# Point mutations in a minibinder against a Corynebacterium transglutaminase-like superfamily protein

Target sequence: MHLDAEFLSPTTFIDADHPDIIALAAALAGDTPAETVRNIFVFVRDRITHPADTGGTHVAVSASDALRTREGLSYAQAHLLVALYRAAGIPAALRYQQVQAASGALVLRGVATVWAPGLSGTGGFLLVDPRYPENHPRHSGNFWQTRALQPPFERNLPMIHTDVAPAVAGILTRATDAQSLLRAGVPGTL

Starting minibinder, 66 residues: MRRSREDARAAREFLREYGLPQIKTEDELIAFVREILEEVGPNPRKVREAIRRRIPDEYLRLFFGR

Predicted complex (target, then binder):
């Protein structure tokens, strides 16, 4: 795989150069890249709450905002993961999943992908989703395992995004209430 | 440079003797690590070494689950 510098670069909402992001990534760094990947994942999974679980209304957009508030929807949790990985010198990017709401509408979830050849089994990028704890029914025993997606409508979208998709950024920055956003969903088409 | 090393040693002794009484939250720990980064720069090896000298691994496990 050819990895562009963009996989290591800060962007507006993946603010890997924010002082708190740099400091946290340094504190989480392990003795090996694989240990660092795990430490960062576990921090986001365990320390960043989701508004669906808490009733929180804040809509975090940037990685540093999600860190400061300790809260984020799937998008901001993925932004924080990617920012921390990049600050630790590990290539990372965003991916999106199309999932089906109870209404039948196709909506997006945000997840991250991280360069972790020692962990991925195929020697490449690992898809990481911090939303669900180890004891969740869909967890396969690997700490990074994503939600099981139900064909034919639920799928990982194929594009790897080095920055937040413009449509997602627009919706997140305009939103004023995470509960309203959860009910409406982010449209599942990019 | 030599004065910076002496200051670092004094900080380690203070933390070891009194623990981290002023660091009660993750935000305070992050701020402390930011001070280390300002002192030693962004080199990952130097930063890890400085963190290990000043913050016991036991303490990091309490905050970050390492």
């Amino acid at each position: 795989m050819h990895l562009d510098a963009e996989f290591l670069s800060p962007t507006t909402f993946i603010d890997a150069d924010h002082p708190d992001i740099i400091a946290l990534a340094a504190a989480l760094a392990g003795d090996t890249p694989a240990e660092t990947v795990r430490n960062i994942f576990v921090f986001v999974r365990d320390r960043i709450t989701h508004p669906a679980d808490t009733g929180g209304t804040h809509v975090a957009v940037s990685a540093s905002d999600a860190l400061r508030t300790r809260e984020g929807l799937s998008y901001a949790q993925a932004h924080l993961l990617v920012a921390l990985y990049r600050a630790a010198g590990i290539p990372a990017a965003l991916r999106y999943q199309q999932v089906q709401a109870a209404s039948g509408a196709l909506v997006l979830r945000g997840v991250a992908t991280v360069w972790a050849p020692g962990l991925s089994g195929t020697g490449g990028f690992l898809l990481v989703d911090p939303r669900y704890p180890e004891n969740h029914p869909r967890h396969s025993g690997n700490f990074w395992q994503t939600r099981a997606l139900q064909p034919p409508f639920e799928r990982n979208l194929p594009m790897i995004h080095t920055d937040v998709a413009p449509a997602v950024a627009g919706i997140l920055t305009r939103a004023t209430d995470a509960q309203s956003l959860l009910r409406a969903g982010v449209p599942g088409t990019l | 440079m030599r004065r910076s090393r002496e200051d670092a040693r004094a900080a380690r002794e203070f933390l070891r003797e009194y623990g981290l009484p002023q660091i009660k939250t993750e935000d305070e720990l992050i701020a402390f690590v930011r001070e280390i980064l300002e002192e030693v720069g962004p080199n990952p090896r130097k930063v890890r070494e400085a963190i290990r000298r000043r913050i016991p691994d036991e303490y990091l496990r309490l905050f970050f689950g390492r």

The site on this transglutaminase-like protein comprises the helix spanning P19 to L28, the following loop (A29 to D31), and nearby N39, V42, F43, R47, L67, R70, A87 and A88. All structures and changes in binding are computed predictions, unconfirmed by experiment. Each trial compares one binder mutation with the parent sequence, meaning the best design so far.

## Trial 1: R66L

R66 is the binder's C-terminal loop residue. Its contacts are unknown because the starting design cannot be placed reliably on the target. With leucine here, the design is expected to be a far stronger binder and becomes the parent sequence. L66 rests against target N39 and V42, and probably provides a hydrophobic anchor that arginine cannot.

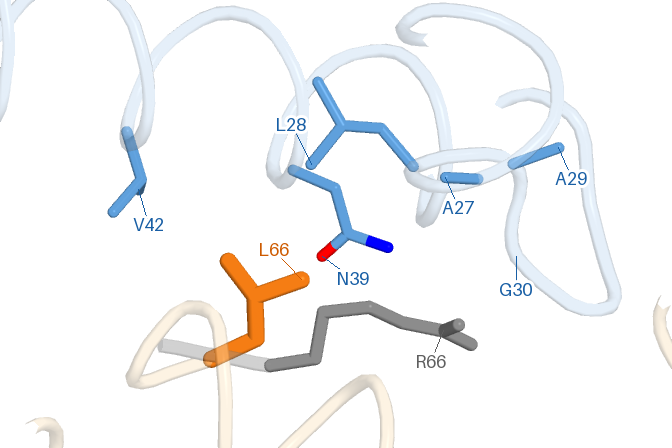
R66L with target A27, L28, A29, G30, N39 and V42 (old side chain gray, new side chain orange, target residues blue). The close-ups each come from a single predicted structure, whose polar contacts are dashed; the text counts only contacts that most of the models share.

## Trial 2: V33P

Proline replaces V33, a helix 2 residue that contacts target A23. The variant ranks far worse and is dropped. It has no well-defined binding mode, plausibly because proline, lacking a backbone NH, disrupts the helix as well as the local fit.

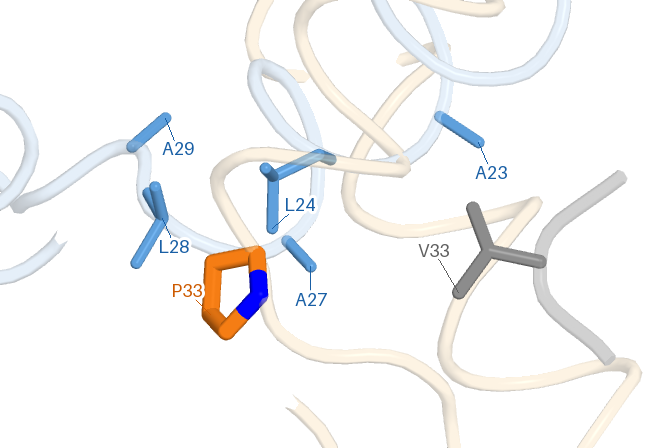
V33P laid onto the parent's pose, with target A23, L24, A27, L28 and A29.

## Trial 3: I30D

I30, in helix 2, lies against target D20, L24 and L67. With aspartate in its place, the modelled interaction gets much weaker, so I30 stays. No dependable complex emerges. Lost nonpolar packing is a likely cause, perhaps compounded by repulsion from target D20.

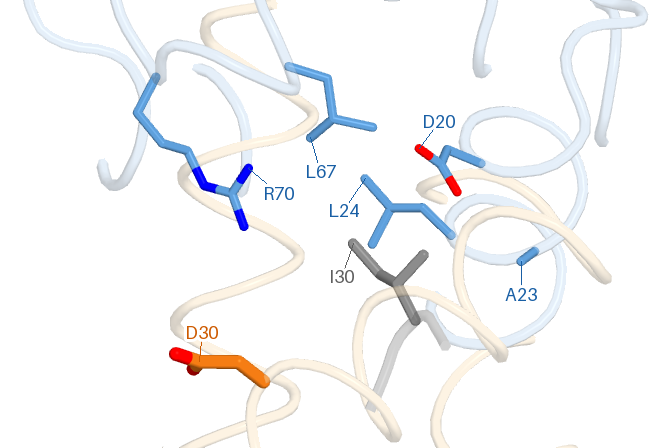
I30D laid onto the parent's pose, with target D20, A23, L24, L67 and R70.

## Trial 4: L37M

Further along helix 2, L37 touches target I22 and A23. The methionine variant outperforms the parent sequence in silico and is carried forward. M37 keeps both contacts and adds target P19, suggesting that its longer, flexible chain covers more of the target helix.

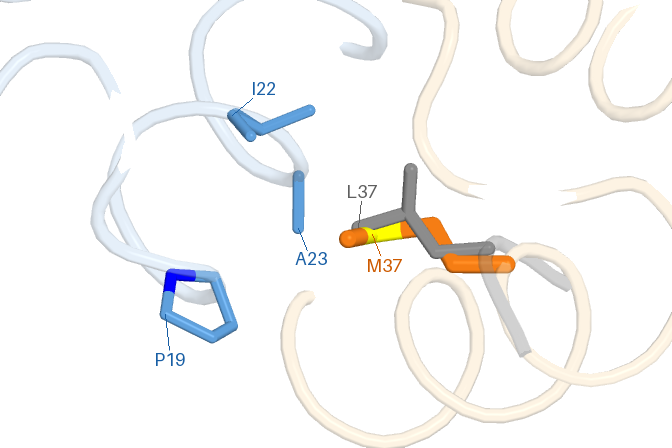
L37M with target P19, I22 and A23.

## Trial 5: L29A

This mutation shortens L29, a helix 2 residue that only grazes target A27. The design ranks far worse and is discarded. Its position on the target becomes uncertain, which so marginal a contact does not explain. Leucine may instead support the binder's own fold.

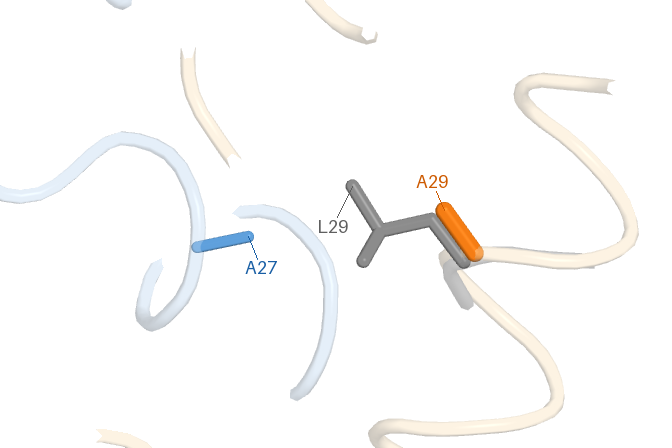
L29A with target A27.

## Trial 6: F64M

F64, in helix 4, sits against target L24, A27, L28 and F43, and its backbone hydrogen-bonds to target R47. Methionine here is expected to give a weaker binder and is not adopted. M64 retains the hydrogen bond and the contacts with target L28 and F43, but loses target L24 and A27. Although binder L66 now reaches target L28, the aromatic ring seems to fill this hydrophobic patch better.

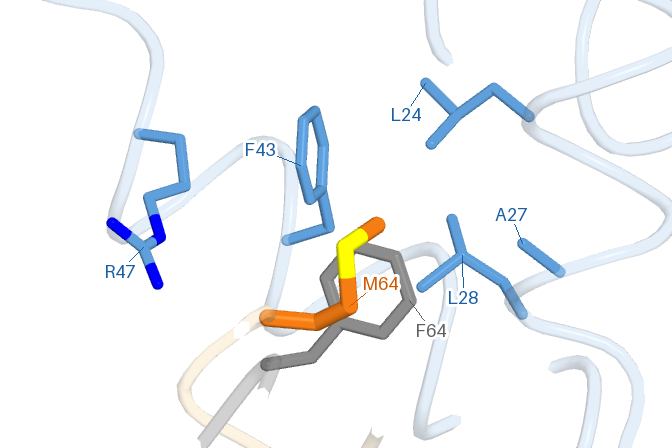
F64M with target L24, A27, L28, F43 and R47.

## Trial 7: L66R

L66, which contacts target N39 and V42, reverts to arginine, this time with M37 present in the binder. The variant underperforms in silico, and leucine stays. R66 makes no lasting target contact, supporting the idea of a nonpolar anchor at the terminus.

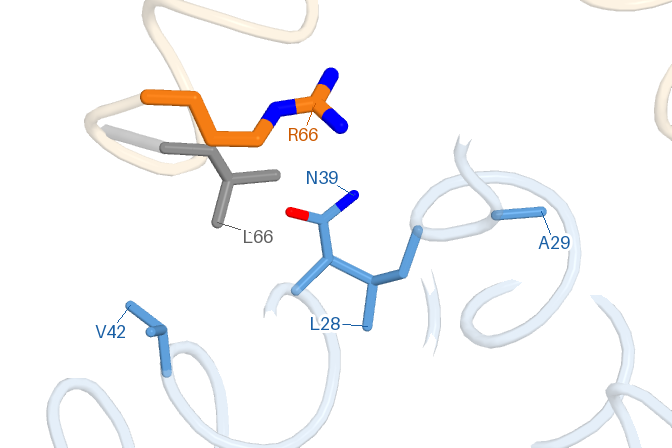
L66R with target L28, A29, N39 and V42.

## Trial 8: R3H

Histidine replaces R3, a helix 1 residue without persistent target contacts. The ranking is essentially unchanged, and the parent sequence stands. H3 does not engage the target either, which probably accounts for the tolerance.

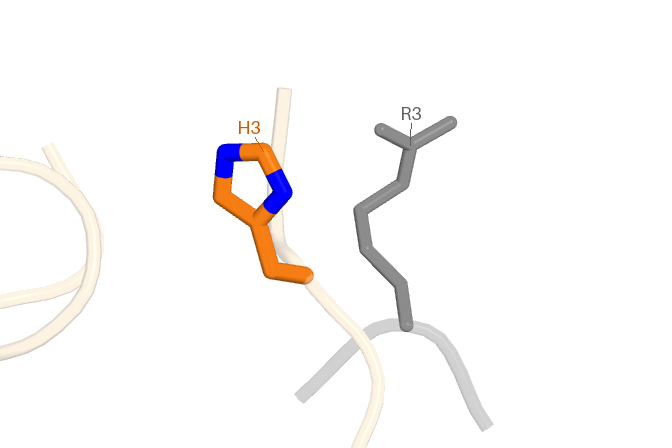
R3H, with no target residue near enough to draw.

## Trial 9: R52H

R52, in helix 3, forms a salt bridge with target D31. On mutation to histidine the modelled interaction gets weaker, so arginine is retained. H52 finds no stable partner on the target, presumably because it is shorter and mostly uncharged at neutral pH.

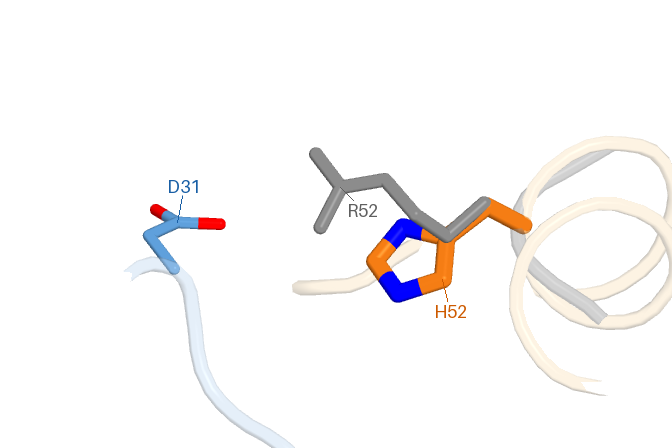
R52H with target D31.

## Trial 10: I30W

Tryptophan replaces I30 of helix 2, which in the current parent sequence contacts target D20. The variant underperforms by a wide margin in silico and is set aside. It adopts no clear orientation on the target. As both aspartate and tryptophan fare badly, the position appears to need moderate size as well as nonpolar character.

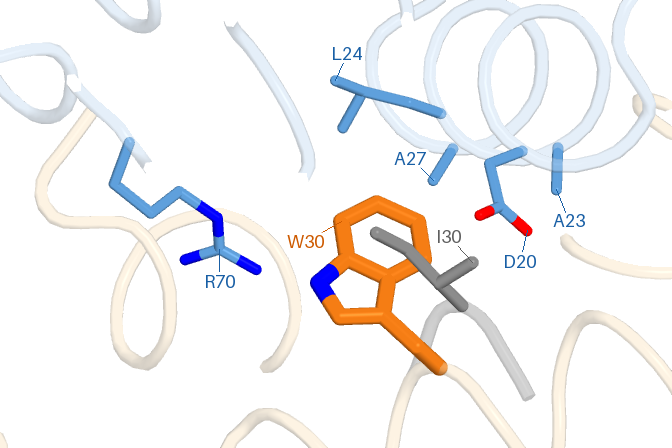
I30W with target D20, A23, L24, A27 and R70.

## Trial 11: L29Y

L29, with its glancing contact from helix 2 to target A27, now becomes tyrosine. This design is expected to be a far weaker binder and is not kept. It cannot be placed with any certainty. Together with L29A, this suggests a leucine-sized space, possibly in the binder's core, although the target contacts do not establish that.

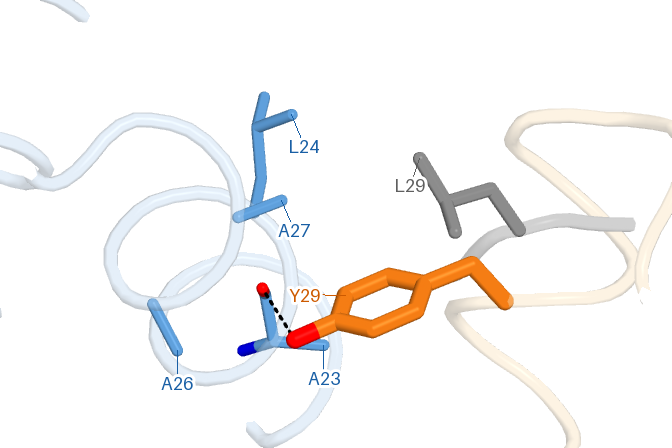
L29Y with target A23, L24, A26 and A27.

## Trial 12: D27G

Glycine replaces D27, a helix 2 residue salt-bridged to target R70. The variant ranks about level with the parent sequence, which remains in place. G27 merely brushes target R70, while binder I30 gains a contact with target L67. That gain may offset the loss, or the bridge may contribute little.

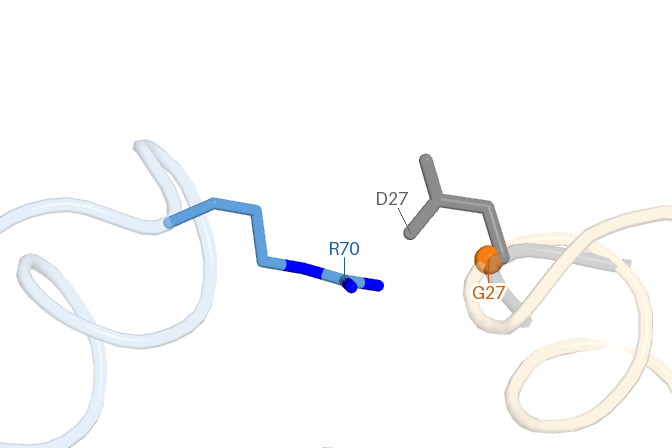
D27G with target R70.

## Trial 13: R48M

R48, in helix 3, lies along target A29, hydrogen-bonds to the backbone of target G30 and forms a salt bridge with target D31. The methionine variant ranks worse and is dropped. M48 keeps only the contact with target A29, implying that arginine's charged tip matters for holding this loop.

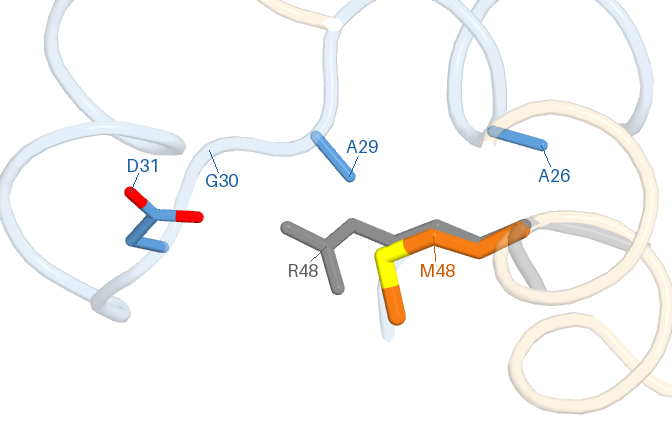
R48M with target A26, A29, G30 and D31.

## Trial 14: V33Y

V33, facing target A23 from helix 2, is changed to tyrosine. The modelled interaction gets far weaker, and valine stays. As with proline, no convincing bound arrangement is found. The ring is probably too bulky for the gap between the binder and target helices.

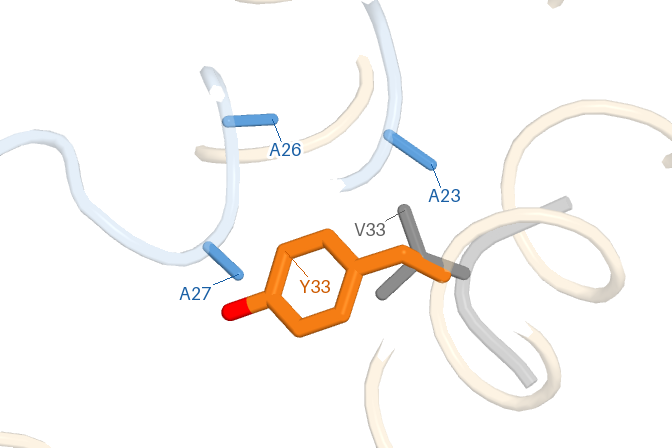
V33Y with target A23, A26 and A27.

## Trial 15: P44V

Valine replaces P44, a helix 3 residue in light contact with target A26 and A87. The variant outperforms the parent sequence in silico and takes its place. V44 settles against both residues and also reaches target I22, so its branched side chain likely fits this nonpolar patch more fully.

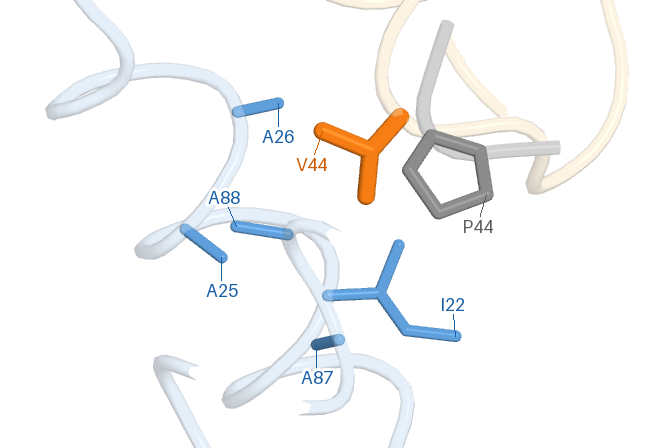
P44V with target I22, A25, A26, A87 and A88.

## Final design: L37M, P44V and R66L

The best design combines these mutations, ranks far better than the start and has a confidently predicted interface.

Final sequence: MRRSREDARAAREFLREYGLPQIKTEDELIAFVREIMEEVGPNVRKVREAIRRRIPDEYLRLFFGL

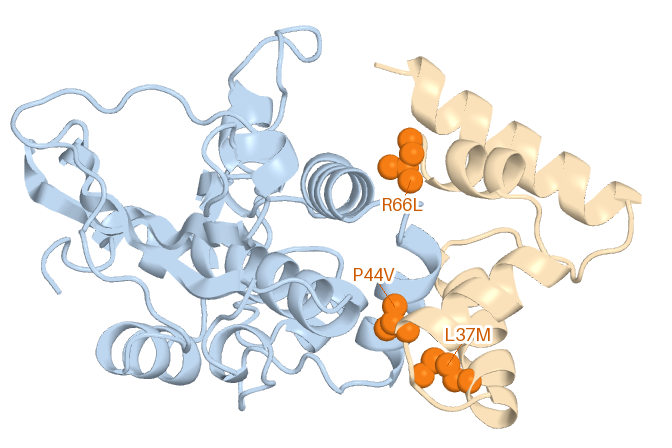
The final complex, with the target pale blue, the binder pale orange and side chains that differ from the start as orange spheres.

## What the predictions favor against this target

The predictions favor a closely fitted nonpolar face over the target's alanine-rich helix. On the binder, this means medium or small aliphatic residues at I30, V33 and V44, and the longer reach of M37. Binder V47 and I51 also contact this helix but are untested. Near the C-terminus, aromatic F64 suits the patch around target L28 and F43, and hydrophobic L66 suits target N39 and V42.

Long, positively charged side chains are favored at binder R48 and R52, opposite target D31. The salt bridge from binder D27 appears dispensable, while those from binder E26 (to target R47 and R70) and binder R34 (to target D20) are untested.

The predictions argue most strongly against proline or a large ring at binder position 33, an acid or a large ring at 30, and shrinking or enlarging L29, even though it makes little contact with the target.